# A nanobody against a Bet v I/major latex protein domain

The target was a Bet v I/major latex protein domain-containing protein from the Pentapetalae, a group of flowering plants, and may represent just one domain. The site spanned several strands, nearby loops, a helix and the C-terminal tail.

Target: MALAIQSTEISGDGGAGTISQINFAEGSQVKFIKNRVDELDEKNFWFKYSLIEGDGMMDKLENITYEVKLESTADGGSINKMTSTYHTKGDFVLTEEEIRAGKEKVLAMYKVGEAYLLQNPDAYA

Starting nanobody: EVQLVESGGGLVQAGESLRLSCAASGSISFIEFSGWYRQPPGKQREGVAAIMLFGGIIYAESVKGRFAISKANAKNTVYLQMNSLRPEDTAVYYCKVIRLVRGYWGQGTQVTVSS

Co-folded model of the target and the binder:
């Protein structure tokens, strides 16, 4: 089933400790996800955040942490580098296929978020 | 605090092109969303095109193939190249960015396309 965003909830100002919850429309495979900003380094142009809760996608995971580095190129573009670390519950071990499927699900969520932001001018207003 | 200034609007004839610019200043690190919206006369503001932190680009269906969004990070400027303009593209065009879960808007630039 296709994902569609119903609403978002933000607690914080975008810095460390900020919690962002995305609620998906009824019938979606995932009911919600919750992200936390872990660390923001404006001077060195990187930040860390974690997927800390996600109904329908966090069965074996405590969280997924992401580190994002932004680098400018000489031609005026930017290179974005993202490293993800999966932290499993207990003794669970993810197979390569489970990791691949999880990455595909996260990518799908980014795409749905893009559409939501374009279609909802008041989001994050 | 992010401040946005749009420019490049004007009066053109159908079929012509315009390039809009949105210059960002202030606290401009970690802009995660940069987009163009428009408000046609007597209508609600609608999304036109957006570019994301990781380079994802999305367009409204009505402008696909005619408009192109791009970003020059060294200049902190987002562009909207508008080709094959039609009278129905007439609107005030607004730039929006999202930084650290807050939205910031420009003042808007008028685009008028005559037949």
């Amino acid at each position: 089933m296709a994902l569609a965003i119903q609403s978002t909830e933000i607690s914080g100002d975008g810095g460390a400790g900020t919690i962002s919850q995305i609620n998906f429309a009824e019938g979606s495979q995932v009911k919600f996800i919750k992200n936390r900003v872990d660390e923001l380094d404006e001077k060195n142009f990187w930040f860390k955040y974690s997927l800390i809760e996600g109904d329908g996608m966090m069965d074996k995971l405590e969280n997924i942490t992401y580190e994002v580095k932004l680098e400018s190129t000489a031609d005026g573009g930017s290179i974005n580098k993202m490293t993800s670390t999966y932290h499993t519950k207990g003794d669970f071990v993810l197979t390569e296929e489970e990791i691949r499927a999880g990455k595909e699900k996260v990518l799908a969520m980014y795409k749905v978020g893009e559409a939501y932001l374009l279609q909802n001018p008041d989001a994050y207003a | 605090e992010v401040q946005l200034v749009e420019s490049g609007g004007g009066l053109v004839q159908a079929g012509e092109s315009l390039r809009l610019s949105c210059a960002a200043s202030g606290s401009i690190s970690f802009i995660e969303f940069s987009g163009w919206y428009r408000q046609p006369p007597g209508k609600q503001r609608e999304g036109v095109a957006a570019i994301m932190l990781f380079g994802g680009i999305i367009y409204a269906e009505s402008v696909k193939g005619r408009f192109a969004i791009s970003k020059a990070n060294a200049k902190n400027t987002v562009y909207l190249q508008m080709n094959s303009l039609r009278p129905e593209d007439t609107a005030v065009y607004y730039c929006k960015v999202i930084r650290l879960v807050r939205g910031y808007w420009g003042q808007g630039t008028q685009v008028t396309v005559s037949s």

All structures and outcomes here were computed, not measured in a laboratory. Numbering runs sequentially along each chain rather than following an antibody scheme. Each mutant was built from and compared with the parent, the best design up to that point. Edited residues belong to the binder, and the residues they touch belong to the target.

## CDR3 and CDR2 at the strands and tail

The first edit was Val101 to Gly, at a CDR3 residue that packed against Ile10 and Tyr124. Computed binding went down sharply, and the mutant had no reliable pose. Glycine removed a hydrophobic contact and probably loosened the loop too.

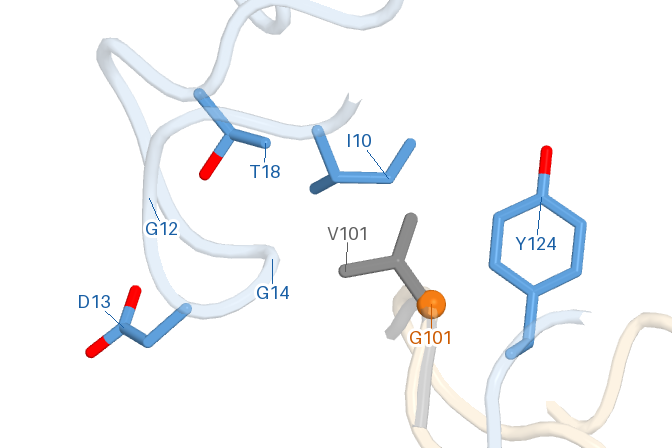
Val101 to Gly, laid onto the parent's pose near target Ile10 and Tyr124, with the old side chain gray, the new residue orange and the target blue. Here and below, any dashes link polar atoms that lie close in one sampled model; some don't hold up in repeat predictions, and the text doesn't count them.

Next door, Leu100 lay against Gly14 and Leu40. Changing Leu100 to His was predicted to be deleterious. Again the binder could not be placed with confidence; a polar ring may have been a poor match for this nonpolar spot.

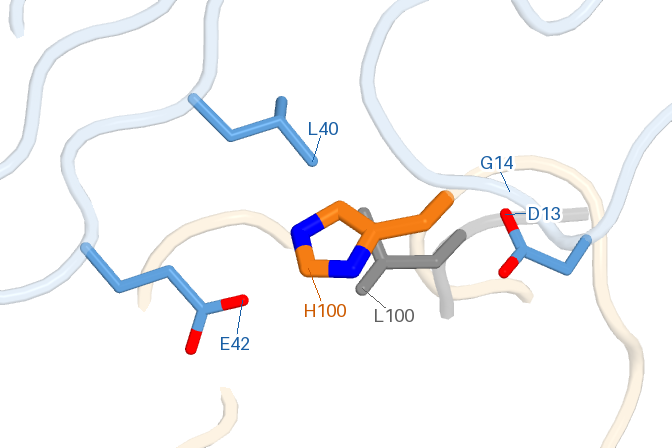
Leu100 to His, near target Gly14 and Leu40.

Phe54 to Tyr in CDR2 came with Ile98 to Val in CDR3. Phe54 had touched Val68 and Met82, and Ile98 had touched Leu117 and Tyr124. The mutant came out behind in the prediction. Tyr54 exchanged Val68 for Asn80, while the shorter Val98 lost Leu117. Either loss of hydrophobic packing could have been responsible.

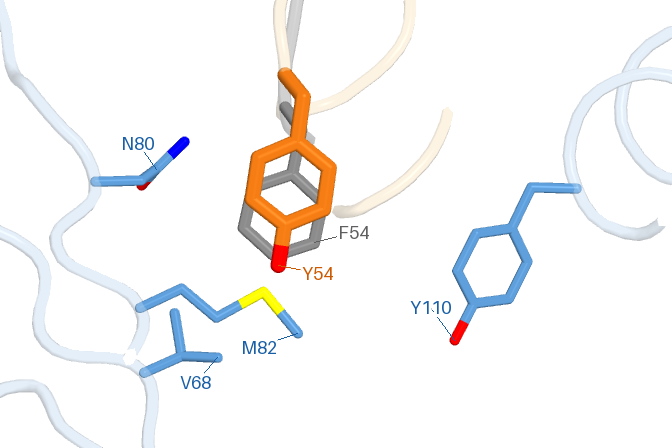
Phe54 to Tyr, near target Val68, Asn80 and Met82.

## CDR1 and CDR2 around Phe45 and the helix

Ser29 to Leu replaced a CDR1 residue that hydrogen-bonded to Glu42, and Gly56 to Ser replaced a CDR2 residue that only grazed Glu114. Computed binding went up, and both edits were kept. Leu29 packed on Glu42 and Phe45, and Ser56 hydrogen-bonded to Glu114. These gains apparently outweighed losses elsewhere, including the backbone hydrogen bond from binder Ala74 to target Gly76, although neither edit was tested alone.

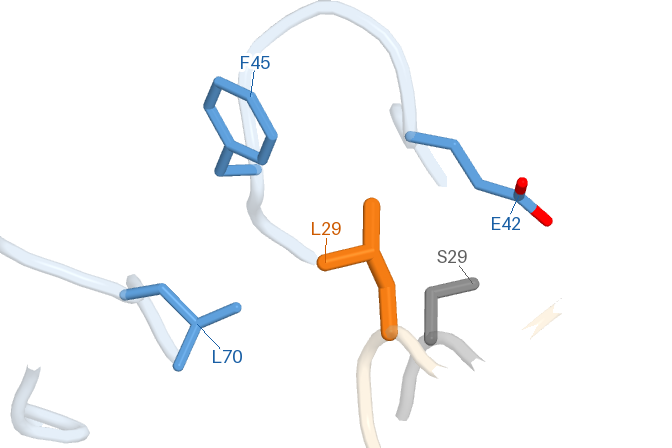
Ser29 to Leu, near target Glu42 and Phe45.

Leu29 to Tyr then enlarged the residue lying on Glu42 and Phe45, together with Tyr59 to Lys at the fringe of Leu118. The pair was predicted to be neutral, so the parent stayed. Tyr29 held Phe45 and traded Glu42 for Leu70, perhaps an even exchange, while Lys59 remained peripheral.

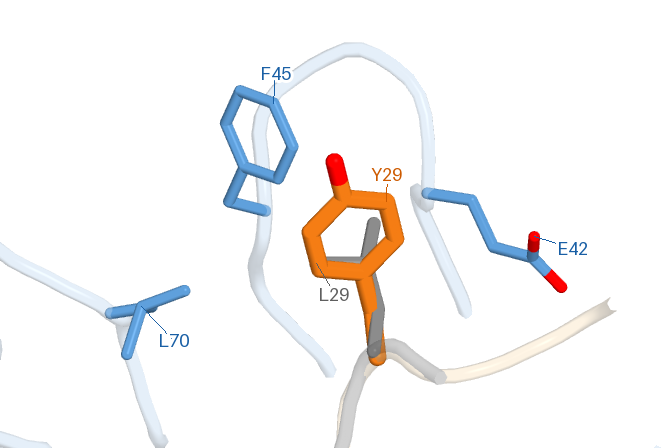
Leu29 to Tyr, near target Glu42, Phe45 and Leu70.

## CDR3 and CDR1 from the tail to the sheet

Lys96, at the base of CDR3, hydrogen-bonded to the backbone of Pro121 and Ala123. With Lys96 to Phe, computed binding fell steeply and no dependable pose emerged. A phenyl ring cannot donate hydrogen bonds to backbone carbonyls, so an anchor on the tail was probably lost.

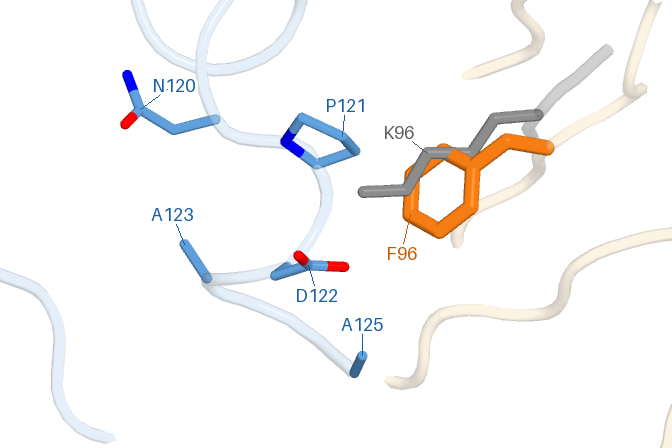
Lys96 to Phe, near target Pro121 and Ala123.

Phe33 to Asp and Val101 to Phe altered residues that packed on Leu117 and Ile10, respectively. Together they were predicted to be deleterious. Phe101 left Ile10 but reached Ser20, Asn35, Val37, Tyr49 and Tyr124, whereas Asp33 hardly met Leu117. Replacing a ring with a charge beside leucine was a plausible cost, but the effects could not be separated.

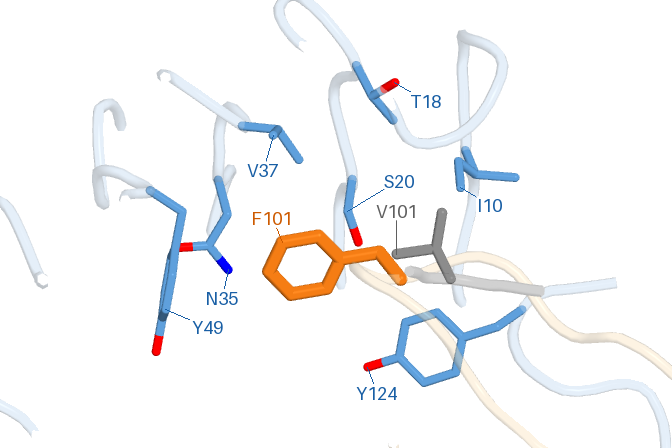
Val101 to Phe, near target Ile10, Ser20, Val37, Tyr49 and Tyr124.

Phe30 to Tyr was combined with Leu100 to His. Phe30 had rested on Glu42, Phe45, Trp46 and Phe47, and Leu100 on Gly14 and Leu40. This mutant came out far behind in the prediction. Yet both positions kept their partners, and Tyr30 added hydrogen bonds to the backbone of Asp41 and Glu42, so the contacts did not explain the drop. His100 was a suspect, having fared poorly alone.

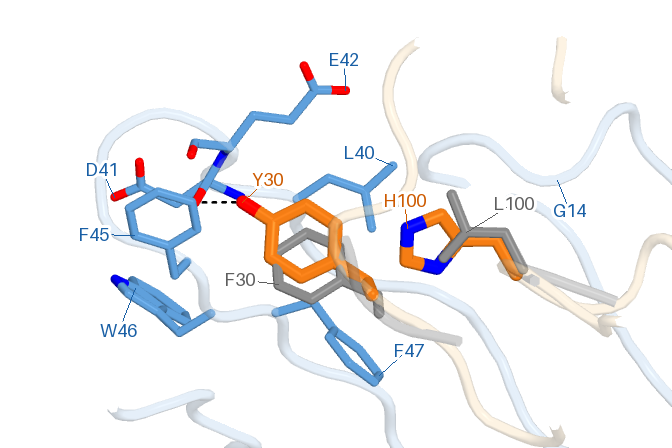
Phe30 to Tyr and Leu100 to His, near target Gly14, Leu40, Glu42 and Phe45 to Phe47.

Arg102 only brushed Asp13 and Tyr124. The edit Arg102 to Gly was predicted to be strongly deleterious and left the pose uncertain. Such light contacts could hardly account for that; arginine may have supported the loop's shape or offered a favorable charge near Asp13.

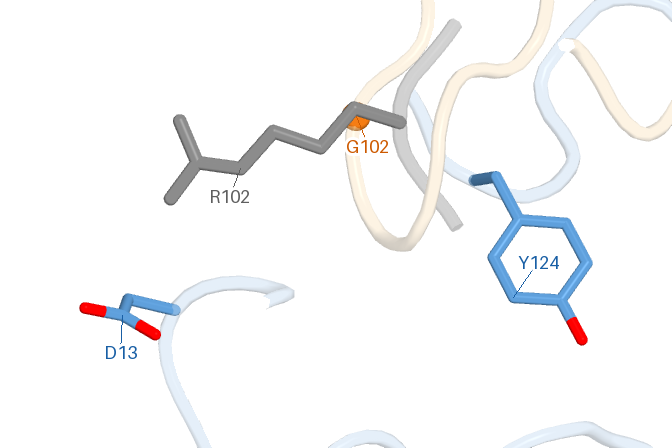
Arg102 to Gly, near target Asp13 and Tyr124.

## CDR2 beside the helix

Met52 to Phe changed a residue packed on Glu114, and Gly55 to Asp changed one with no consistent partner. The mutant came out ahead in the prediction and became the parent. Phe52 kept Glu114 and added Leu117, while Asp55 just skimmed Ile79. Broader coverage of the helix by the ring was a likely reason, though Asp55 may also have contributed.

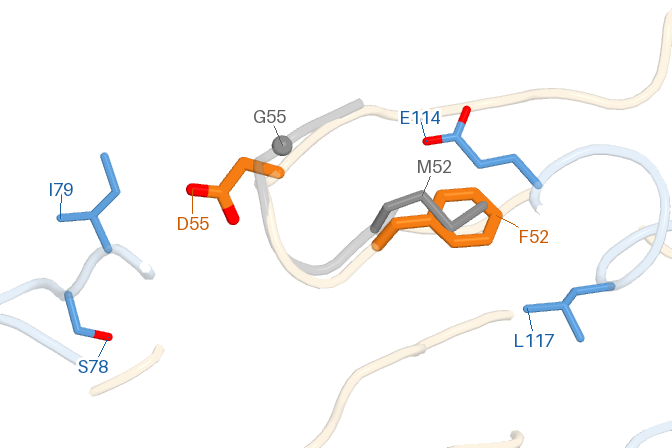
Met52 to Phe and Gly55 to Asp, near target Ile79, Glu114 and Leu117.

## The sheet face and the tail

Phe30 to Leu was paired with Val101 to Tyr. Phe30 had covered Asp41, Glu42 and Phe45 to Phe47, and Val101 had touched Ile10 and Tyr124. Computed binding was essentially unchanged, and the pair was not kept. Leu30 retained the aromatic partners but lost the acidic ones, while Tyr101 added Ser20. A loss and a gain may have cancelled.

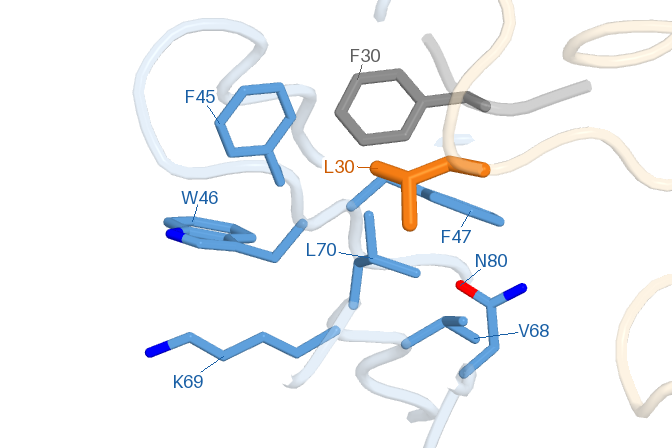
Phe30 to Leu, near target Phe45, Trp46 and Phe47.

Lys96 to Arg and Leu100 to Phe enlarged the residues that met the Pro121 and Ala123 backbone and the Gly14 and Leu40 patch, respectively. Computed binding went down. Arg96 added a hydrogen bond to the Tyr124 backbone and Phe100 reached Glu42 and Phe47, but binder Leu29 and Phe30 both lost Glu42. The larger ring may have crowded CDR1.

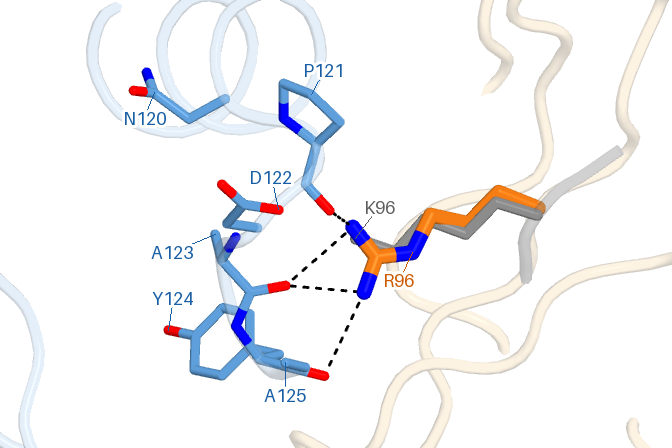
Lys96 to Arg, near target Pro121, Ala123 and Tyr124.

Leu100 to Gly and Val101 to Thr replaced the side chains facing Gly14 and Leu40, and Ile10 and Tyr124. The prediction put this mutant far behind, without a trustworthy pose. Deleting one hydrophobic side chain and making its neighbor polar probably left CDR3 too little to grip with.

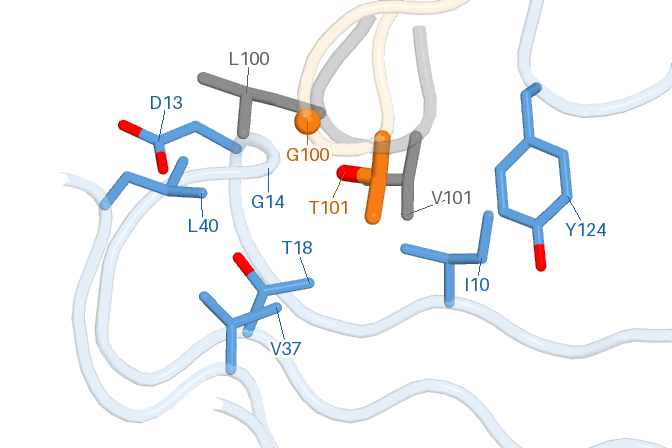
Leu100 to Gly and Val101 to Thr, near target Ile10, Gly14, Leu40 and Tyr124.

Val101 to Tyr was then made alone, at the residue packing on Ile10 and Tyr124. It was predicted to be beneficial and was carried forward. Tyr101 kept both partners and extended to Ser20 and Val37, apparently filling space that valine could not reach. This suggested that Leu30 had masked the benefit earlier.

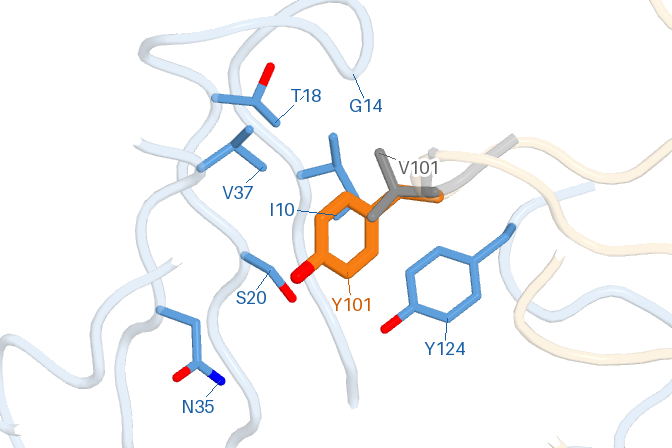
Val101 to Tyr, near target Ile10, Ser20, Val37 and Tyr124.

## Asn80, Glu42 and the helix face

Leu53 to Phe came with Arg99 to Gln. Leu53 had packed on Asn80 and hydrogen-bonded to it through its own backbone, and Arg99 had formed a salt bridge with Glu42. Computed binding dropped markedly. Gln99 found no steady partner; Phe53 kept Asn80 and gained Val68, but binder Phe54 lost Val68 and Tyr110. The broken salt bridge, crowding within CDR2, or both could have been the cause.

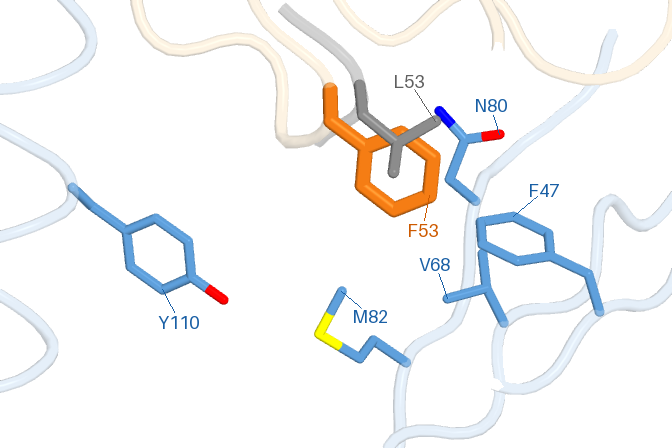
Leu53 to Phe, near target Val68, Asn80 and Tyr110.

Phe33 to Met and Ile58 to Val both faced the helix, where Phe33 touched Leu117 and Ile58 touched Glu114 and Leu118. The mutant came out ahead in the prediction, and both edits were retained. Met33 kept Leu117, while Val58 kept only Leu118. Neither gained a partner, so the contacts left the improvement unexplained.

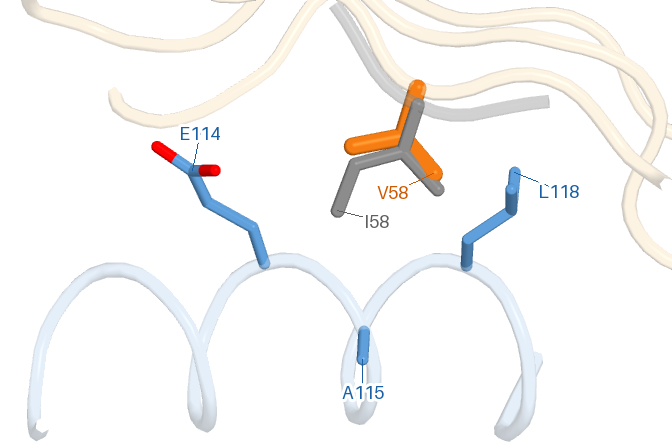
Ile58 to Val, near target Glu114 and Leu118.

## What the target favors

That last mutant was the best overall, far ahead of the start in computed binding and with a confidently modelled interface. It carried Leu29, Met33, Phe52, Asp55, Ser56, Val58 and Tyr101.

Final nanobody: EVQLVESGGGLVQAGESLRLSCAASGSILFIEMSGWYRQPPGKQREGVAAIFLFDSIVYAESVKGRFAISKANAKNTVYLQMNSLRPEDTAVYYCKVIRLYRGYWGQGTQVTVSS

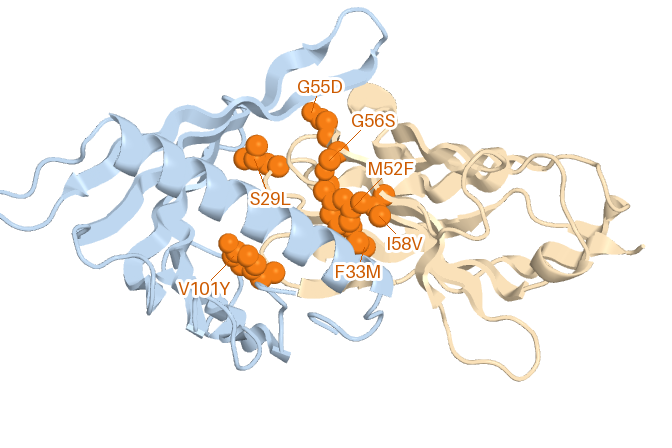
The final complex, with the target pale blue, the binder pale orange and side chains that differ from the start as orange spheres.

In CDR3, the predictions favored Lys96 donating hydrogen bonds to the target's tail, Ile98 against Leu117 and Tyr124, and Arg99 paired with Glu42. They also favored leucine at 100 against Leu40, tyrosine at 101 between Ile10, Val37 and Tyr124, and arginine at 102 despite its sparse contacts.

On the target's sheet, the preferred binder residues were hydrophobic: Leu29 on Phe45 to Phe47, Phe30 on Val37, Leu40, Phe47 and Tyr49 in the final model, and Leu53 and Phe54 around Asn80. Along the helix, the favored combination put nonpolar side chains at binder positions 33, 52 and 58 against Leu117 and Leu118, with Ser56 hydrogen-bonding to Glu114.

The predictions argued against glycine at binder positions 100 to 102, histidine at 100 and phenylalanine at 96. Less certainly, because these edits came in pairs, they discouraged aspartate at 33, loss of the charge at 99 and phenylalanine at 53 or 100.